Antibody substitutions against a Methanomicrobiales protein adenylyltransferase

An arginine in a loop of the target, a protein adenylyltransferase from Methanomicrobiales, meets both chains of the starting antibody Fv, through a salt bridge, hydrogen bonds and packing against a tyrosine. The rest of the site takes in helices with exposed hydrophobic side chains and strands that carry acidic ones.

Target sequence: MHAIIRKKIPEIARIAERRRVRRLGVFGSATSGRFDPVTSDIDFVVEFEPMAPAEHAEAYFGLAEDLARLFCREIDLVERSAIRNPFLRESMEETCKDVYVIA

Starting Fv: VH: QVQLVQSGAEVKKPGSSVKVSCKASGGTFGVGEYSWVRQAPGQGLEYLGWIYSKLDVIKYNEKFKGRVTITADKSTSTAYMELSSLRSEDTAVYYCARDLYPSVPLDSSEYWGQGTMVTVSS VL: DVVMTQSPLSLPVTLGQPASISCRSSQSLLDKYGDTLLYWFQQRPGQSPRRLIYKASNRASGVPDRFSGSGSGTDFTLKISRVEAEDVGVYYCMQAASPNFTFGQGTKLEIK

Predicted starting complex, target first:
Amino acid sequence: MHAIIRKKIPEIARIAERRRVRRLGVFGSATSGRFDPVTSDIDFVVEFEPMAPAEHAEAYFGLAEDLARLFCREIDLVERSAIRNPFLRESMEETCKDVYVIA
Amino acid sequence: QVQLVQSGAEVKKPGSSVKVSCKASGGTFGVGEYSWVRQAPGQGLEYLGWIYSKLDVIKYNEKFKGRVTITADKSTSTAYMELSSLRSEDTAVYYCARDLYPSVPLDSSEYWGQGTMVTVSS
Amino acid sequence: DVVMTQSPLSLPVTLGQPASISCRSSQSLLDKYGDTLLYWFQQRPGQSPRRLIYKASNRASGVPDRFSGSGSGTDFTLKISRVEAEDVGVYYCMQAASPNFTFGQGTKLEIK
């Protein structure tokens, strides 16, 4: 996991708690050593606590906004529960690195 | 609003190949899966395969015995499907679909192209 | 391959009445995470398909409340509580429990 992400784990935790995140992981270039600190986006996979649809939308868009602001770059945010392809879900489980998990 | 625009109709001879493009436009081009489905005239849907390029994961329907190649170009937000060794049975409308997992959890996260008619005749 | 069998293949319905479409799989669609990997699609005349239901019972975004999915194991049902004119089209079930995703034959819904 690239140092730019590791250094911000405390701030990620505060954002995740505020947004009712159960689990947040990173994948893609941020975990492969090919990350460009100037140009690369950061790919996140998220699982939220159960909530009503309107709260869920606020949490999703708010999390994406908060992370984009924190890292000053584009963020791709995949919601784990919405992965409809089970083989993609398995590949994600094998390769992503957790940056926040609730206690 | 996201749209998937596919390349135009093609007429091909048996034994040749076809490559269909599917370009995403008009919205967020975040991480997503591209899938390909076909429909022969008057028939049901048949799955060809899918790609998720951020993880270098590709799966094909084994029915096609390696005749299908699916690729994606993130820089142009374009997916491609190539079907080789064409047969008359391959005459169909070919659809691309994309799932954005979900960059929009309350709105549609799935998008379909308009379809591309491929006719294989001698 | 997993075989998906739909019934009926043709479904004439009176406007405003309920409709029910069955789908049966040749093997269980339950995965190791407890999810049932069964999906419903709608294809209106002259249009591309769209997903209605994912994981047996969850409505996709923008799908009206009159659509519902149920079932588990190998037997599944799509219900439309009150058929509207815009519901005319062909409905497909699909399984994603095996690497080769497969569709049912389709059910053509028509207004009497």

Every structure and binding outcome here comes from computation rather than experiment. HC and LC mark residues of the antibody's heavy and light chains, and residues without a chain label belong to the target. Numbering is sequential along each chain and follows no antibody scheme, with the loop arginine at R84. Each candidate is compared with the working design, the best one up to that point.

Candidate 1. As a result of HC V31H, predicted affinity toward the target drops. In the starting design this CDR-H1 valine lies against target F27, D76 and V78. With histidine there, the complex cannot be modelled with confidence. A polar ring may be a poor substitute for a small aliphatic group beside F27 and V78, and the valine stays.

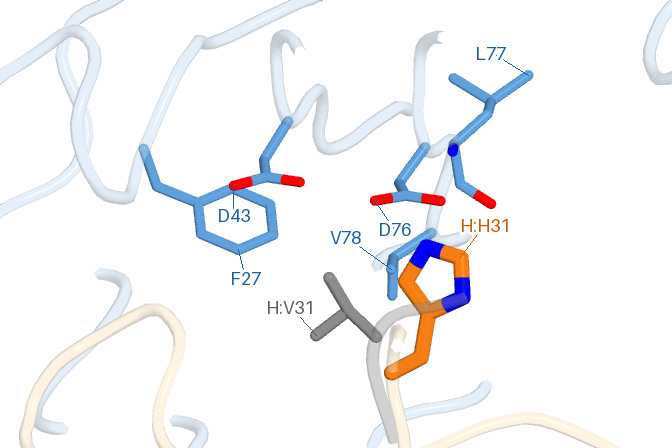
HC V31H, with the old side chain in gray, the new one in orange and target F27, D43, D76, L77 and V78 in blue. In every panel, a dashed line is a polar contact in that particular model; the text goes by what most predictions agree on, which may be fewer bonds.

Candidate 2. The HC V31F variant, built from the same working design, is predicted to be the weaker binder. Phenylalanine offers F27 and V78 a fully nonpolar partner, yet it too yields no reliable binding geometry and is set aside. This suggests that the bulk or flat shape of a ring is more of a problem here than polarity.

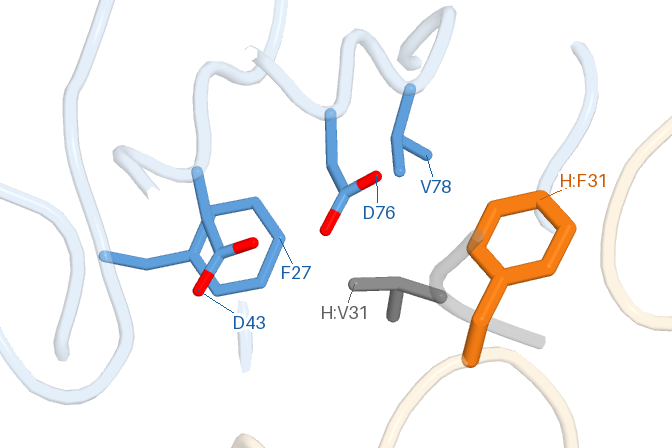
HC V31F beside target F27, D43, D76 and V78.

Candidate 3. In CDR-H3, HC Y101F greatly weakens predicted binding. The tyrosine rests on target V78, A82, I83 and L88, and its backbone hydrogen-bonds to the backbone of E79. The variant lacks only the hydroxyl, but has no dependable placement on the target. The contacts do not explain so large a loss, since phenylalanine could in principle make them all. Tyrosine is retained.

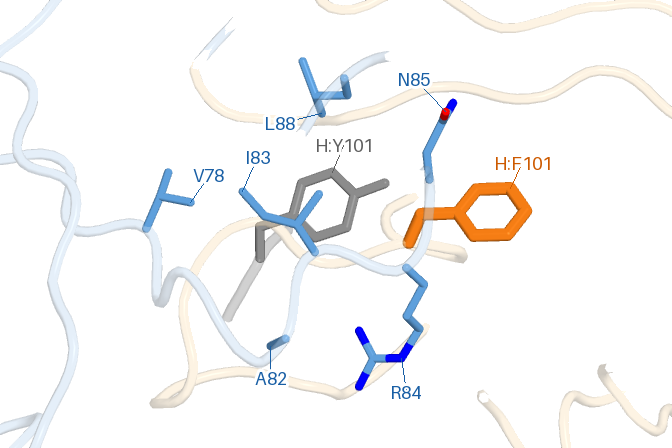
HC Y101F laid onto the earlier design's pose, among target V78, A82, I83, R84, N85 and L88.

Candidate 4. The expected effect of HC E33S is that binding gets much weaker. This CDR-H1 glutamate both hydrogen-bonds to target N85 and packs against it, whereas the serine variant's pose is uncertain. Serine can form hydrogen bonds but is probably too short to reach the same partner. The substitution is dropped.

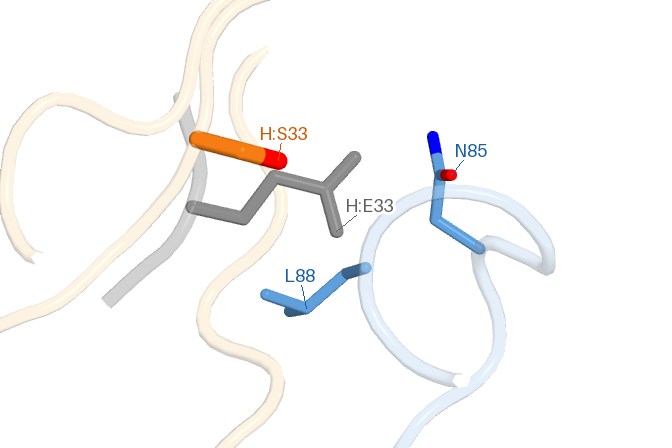
HC E33S with target N85 and L88.

Candidate 5. With HC E33N, computed affinity toward the target falls. Asparagine is longer than serine and could pair with the amide of N85, but again no trustworthy complex emerges. Glutamate's extra reach, its charge or both may matter, and it remains in the working design.

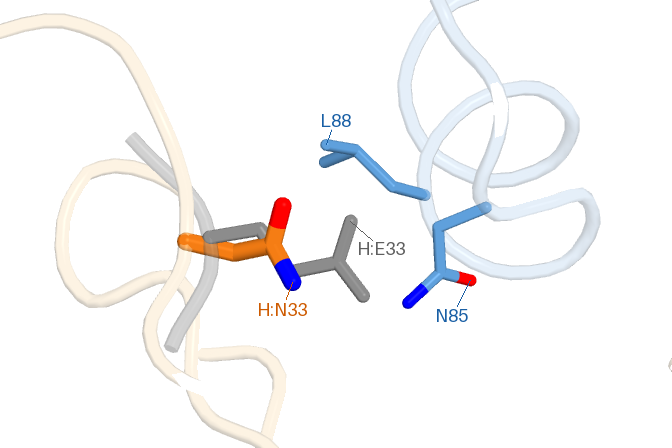
HC E33N with target N85 and L88.

Candidate 6. The LC F101I variant is modelled as a weaker binder than the working design and is not kept. The CDR-L3 phenylalanine sits against target F87, while the isoleucine variant is placed too uncertainly for its contacts to be read. Both side chains are hydrophobic, so F87 seems to prefer the broad face of another ring.

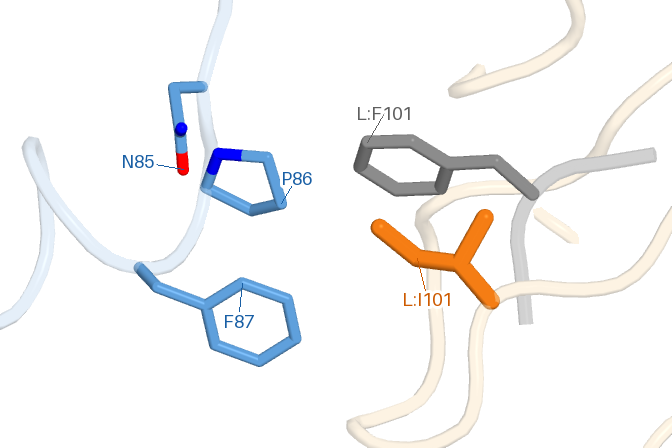
LC F101I near target N85, P86 and F87.

Candidate 7. In CDR-H1, HC V31L strengthens predicted binding. The valine's contacts with F27, D76 and V78 disappear, and leucine finds no consistent partner in this model. HC Y101 also leaves V78, and LC K32 loses its salt bridge to E90, so the contacts do not account for the gain. Taken with histidine and phenylalanine, the result suggests that the position accepts a larger side chain if it is flexible and aliphatic. HC L31 enters the working design.

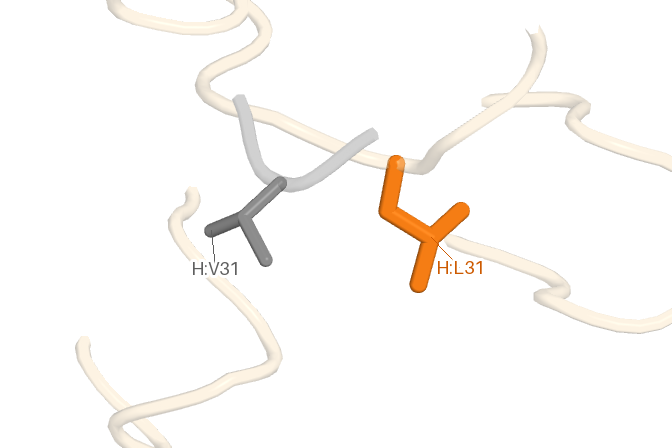
HC V31L, with the old binder laid onto the new pose and no target residue close enough to draw.

Candidate 8. The expected effect of HC T28N is that binding gets neither stronger nor weaker. The CDR-H1 threonine has no lasting contact with the target, while asparagine hydrogen-bonds to D76. Elsewhere, HC V104 comes against H56. The new hydrogen bond may do little more than replace bonds to water, and threonine stays.

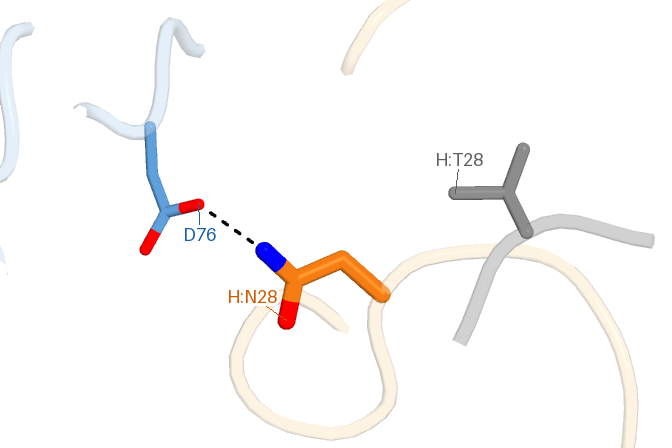
HC T28N and target D76, with the old binder laid onto the new pose.

Candidate 9. As a result of HC L55D, predicted affinity falls sharply. This CDR-H2 leucine covers a largely nonpolar patch formed by target F27, S91 and M92. The aspartate variant gives no convincing pose and is discarded. Burying a carboxylate there would probably strip it of water and also give up the hydrophobic packing.

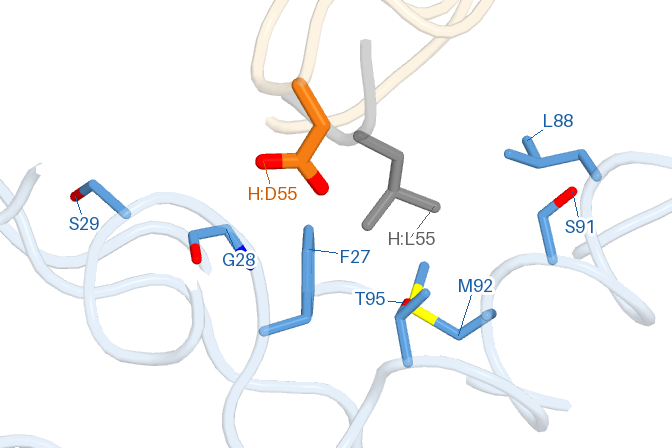
HC L55D laid onto the earlier design's pose, with target residues including F27, L88, S91 and M92.

Candidate 10. The HC Y52Q variant, built from the working design, is predicted to be by far the weaker binder. The CDR-H2 tyrosine leans on target F27 and L88, and with glutamine the binding arrangement is unresolved. A slim, polar amide presumably cannot cover these hydrophobic residues as a ring does. Tyrosine is kept.

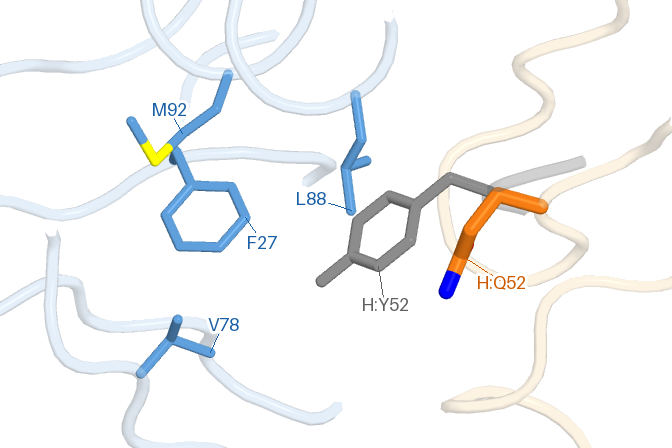
HC Y52Q facing target F27, V78, L88 and M92.

Candidate 11. In CDR-H1, HC E33L weakens modelled binding. Leucine still touches N85 and also reaches L88, but it cannot make glutamate's hydrogen bond. HC Y101 meanwhile loses its packing with A82, I83 and L88. Alongside serine and asparagine, this suggests that the position needs both length and a polar tip, so glutamate stays.

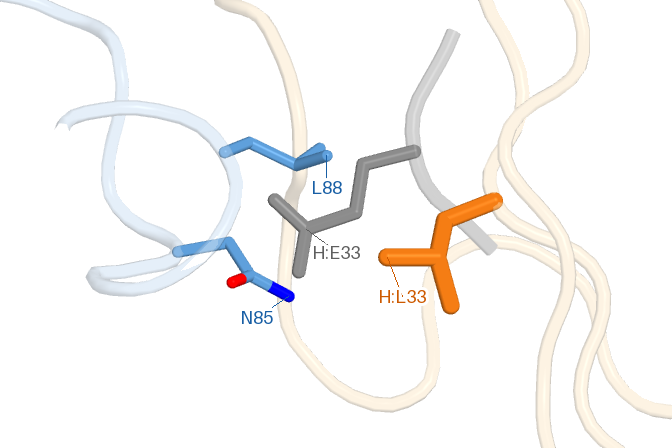
HC E33L with target N85 and L88.

Candidate 12. The expected effect of LC L37V is that binding gets stronger. Both the old and the new CDR-L1 side chain rest on target P86. Elsewhere, LC K32 regains its salt bridge with E90 and packs against it, and HC P105 meets A57. The shorter side chain may let the antibody settle more closely while preserving the nonpolar contact. LC V37 is carried forward along with HC L31.

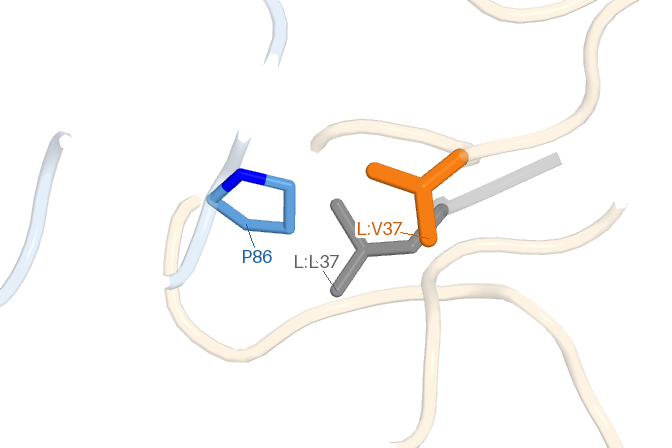
LC L37V beside target P86.

Candidate 13. With HC V104T, predicted affinity is neither gained nor lost. In the working design this CDR-H3 valine contacts target H56, A57 and Y60, whereas threonine, similar in shape but polar, contacts F61. LC K55 gains a hydrogen bond to the S81 backbone. Against that, HC S103 loses its hydrogen bond to E79, HC Y52 leaves F27 and HC P102 leaves Y60. The changes appear to cancel, and valine remains.

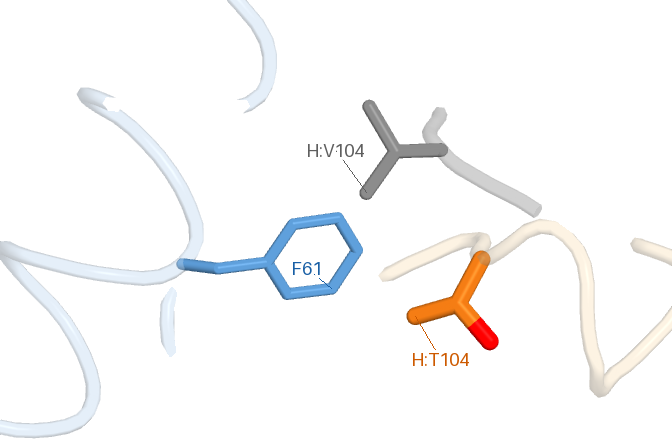
HC V104T and target F61, with the old binder laid onto the new pose.

Candidate 14. The LC A96G variant is computed to bind about as well as the working design. The CDR-L3 alanine packs against target P86, while glycine only grazes P86 and F87. LC D31 and LC Y33 move into contact with P86, which may make up for the missing methyl group. On the other chain, HC S103 gains packing with E79, and contacts with L88, Y60 and A57 are lost. The substitution is not adopted.

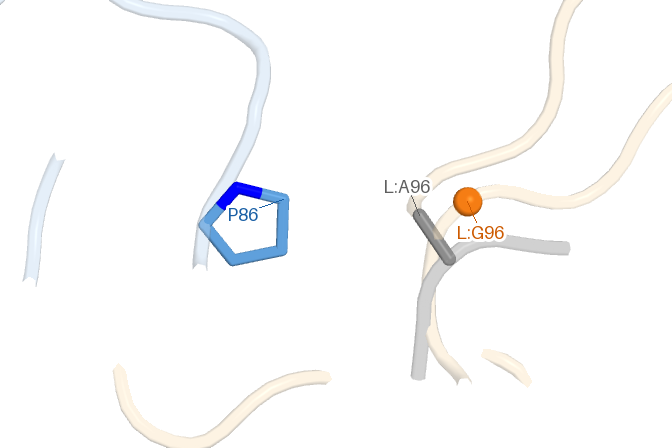
LC A96G beside target P86.

Candidate 15. In CDR-H3, HC L100N leaves predicted binding essentially as it is. Leucine has no regular target partner, and the asparagine variant adds a backbone hydrogen bond to R84. LC K55 also meets R84, and LC Y33 meets P86. These gains may be offset as HC Y101 loses its backbone bond to E79, HC Y52 leaves F27 and HC P102 leaves Y60. Leucine stays.

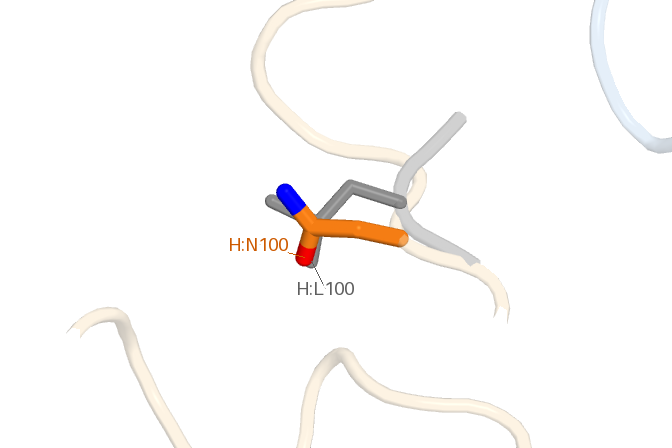
HC L100N, with no target residue near enough to draw.

Candidate 16. The expected effect of HC S109V is that binding stays about the same. Valine has no hydroxyl, so this CDR-H3 position loses its hydrogen bond to R84 and disengages from the target. The arginine instead forms a salt bridge with HC D107 and a hydrogen bond with HC S108, suggesting that nearby polar groups can stand in. HC L106 reaches H56, while HC Y101 loses contacts with E79 and R84, and HC Y52 with F27. The working design is unchanged.

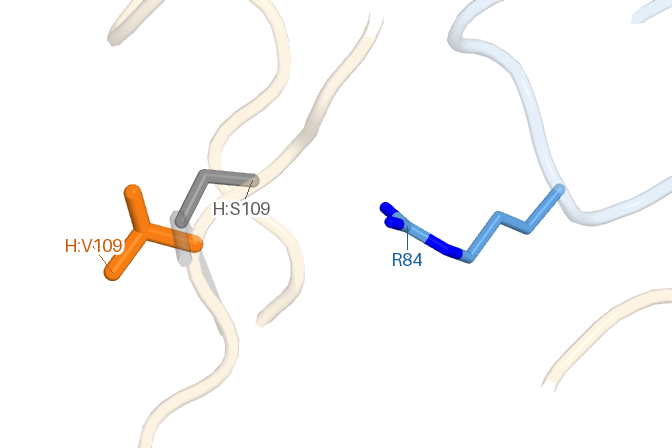
HC S109V near target R84.

Candidate 17. As a result of HC P105L, predicted affinity toward the target rises. The CDR-H3 proline sits on A57 and F61 of a target helix, and leucine shifts to H56 and A57. The loop's other contacts move with it. The backbone bond to E79 passes from HC Y101 to HC P102, HC S103 replaces HC P102 in packing against Y60, and HC V104 reaches A82. HC Y52 loses F27. Removing proline's backbone constraint may let the loop fit better, with leucine supplying nonpolar surface. HC L105 joins the working design.

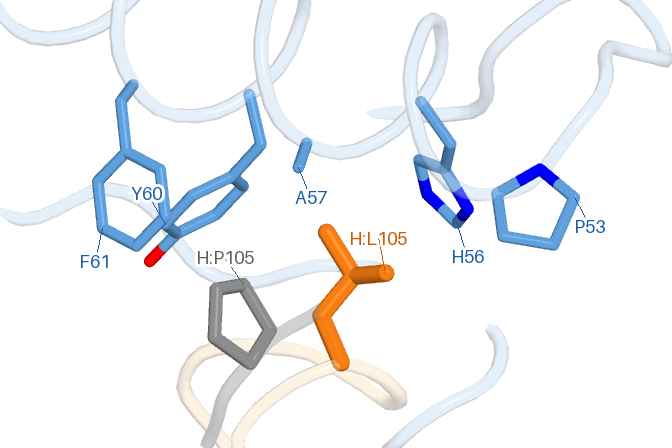
HC P105L along target P53, H56, A57, Y60 and F61.

Candidate 18. The LC A96M variant, built from the updated working design, is predicted to be neither stronger nor weaker. Alanine by now only brushes P86 and F87. The longer methionine packs against N85 and P86, but LC D31 loses its own contact with P86. Since glycine is also neutral, the position seems tolerant of size, and alanine is retained.

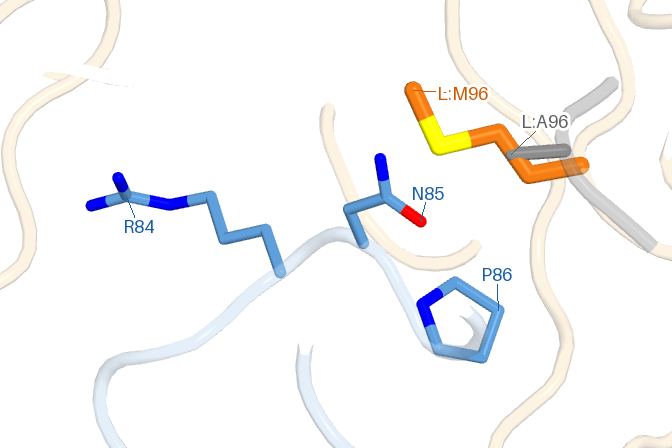
LC A96M near target R84, N85 and P86.

The best design overall is candidate 17, which carries HC V31L, HC P105L and LC L37V. It is predicted to bind far better than the starting Fv, and its interface is modelled with confidence.

Final Fv: VH: QVQLVQSGAEVKKPGSSVKVSCKASGGTFGLGEYSWVRQAPGQGLEYLGWIYSKLDVIKYNEKFKGRVTITADKSTSTAYMELSSLRSEDTAVYYCARDLYPSVLLDSSEYWGQGTMVTVSS VL: DVVMTQSPLSLPVTLGQPASISCRSSQSLLDKYGDTVLYWFQQRPGQSPRRLIYKASNRASGVPDRFSGSGSGTDFTLKISRVEAEDVGVYYCMQAASPNFTFGQGTKLEIK

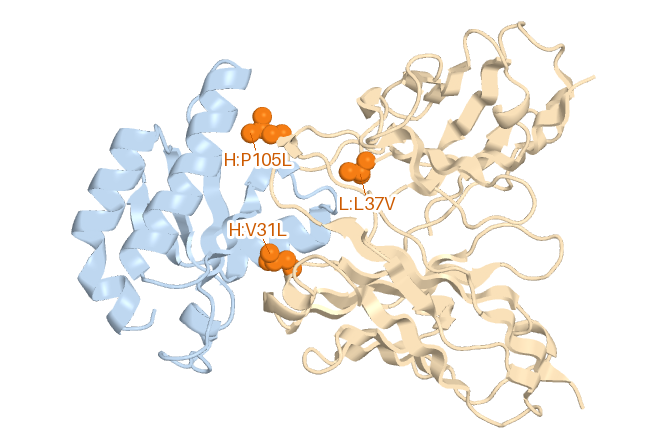
The whole final complex, with the target in pale blue, the binder in pale orange and the side chains that differ from the start as orange spheres.

Against this target, the predictions favor hydrophobic and aromatic cover for the surface around F27, F87, L88 and M92. That means leucine at HC 55, tyrosine at HC 52 and HC 101, and phenylalanine at LC 101. Beside these, N85 is best served by the long, hydrogen-bonding glutamate at HC 33. In the final model R84 pairs with HC D99 and HC D107, and further salt bridges link HC K54 to D43 and D76, HC D56 to R34, LC D35 to R89 and LC K32 to E90, although none of these five binder positions is varied.

The predicted gains come from aliphatic side chains of suitable size: leucine at HC 31, which lies against D76 in the final model, valine at LC 37 over P86, and leucine at HC 105 against H56 and A57. HC 28, HC 100, HC 104, HC 109 and LC 96 tolerate the substitutions tried without benefit, even where a new hydrogen bond appears. The predictions argue against rings at HC 31, shorter or nonpolar side chains at HC 33, an amide at HC 52, a negative charge at HC 55, loss of the hydroxyl at HC 101 and loss of the ring at LC 101.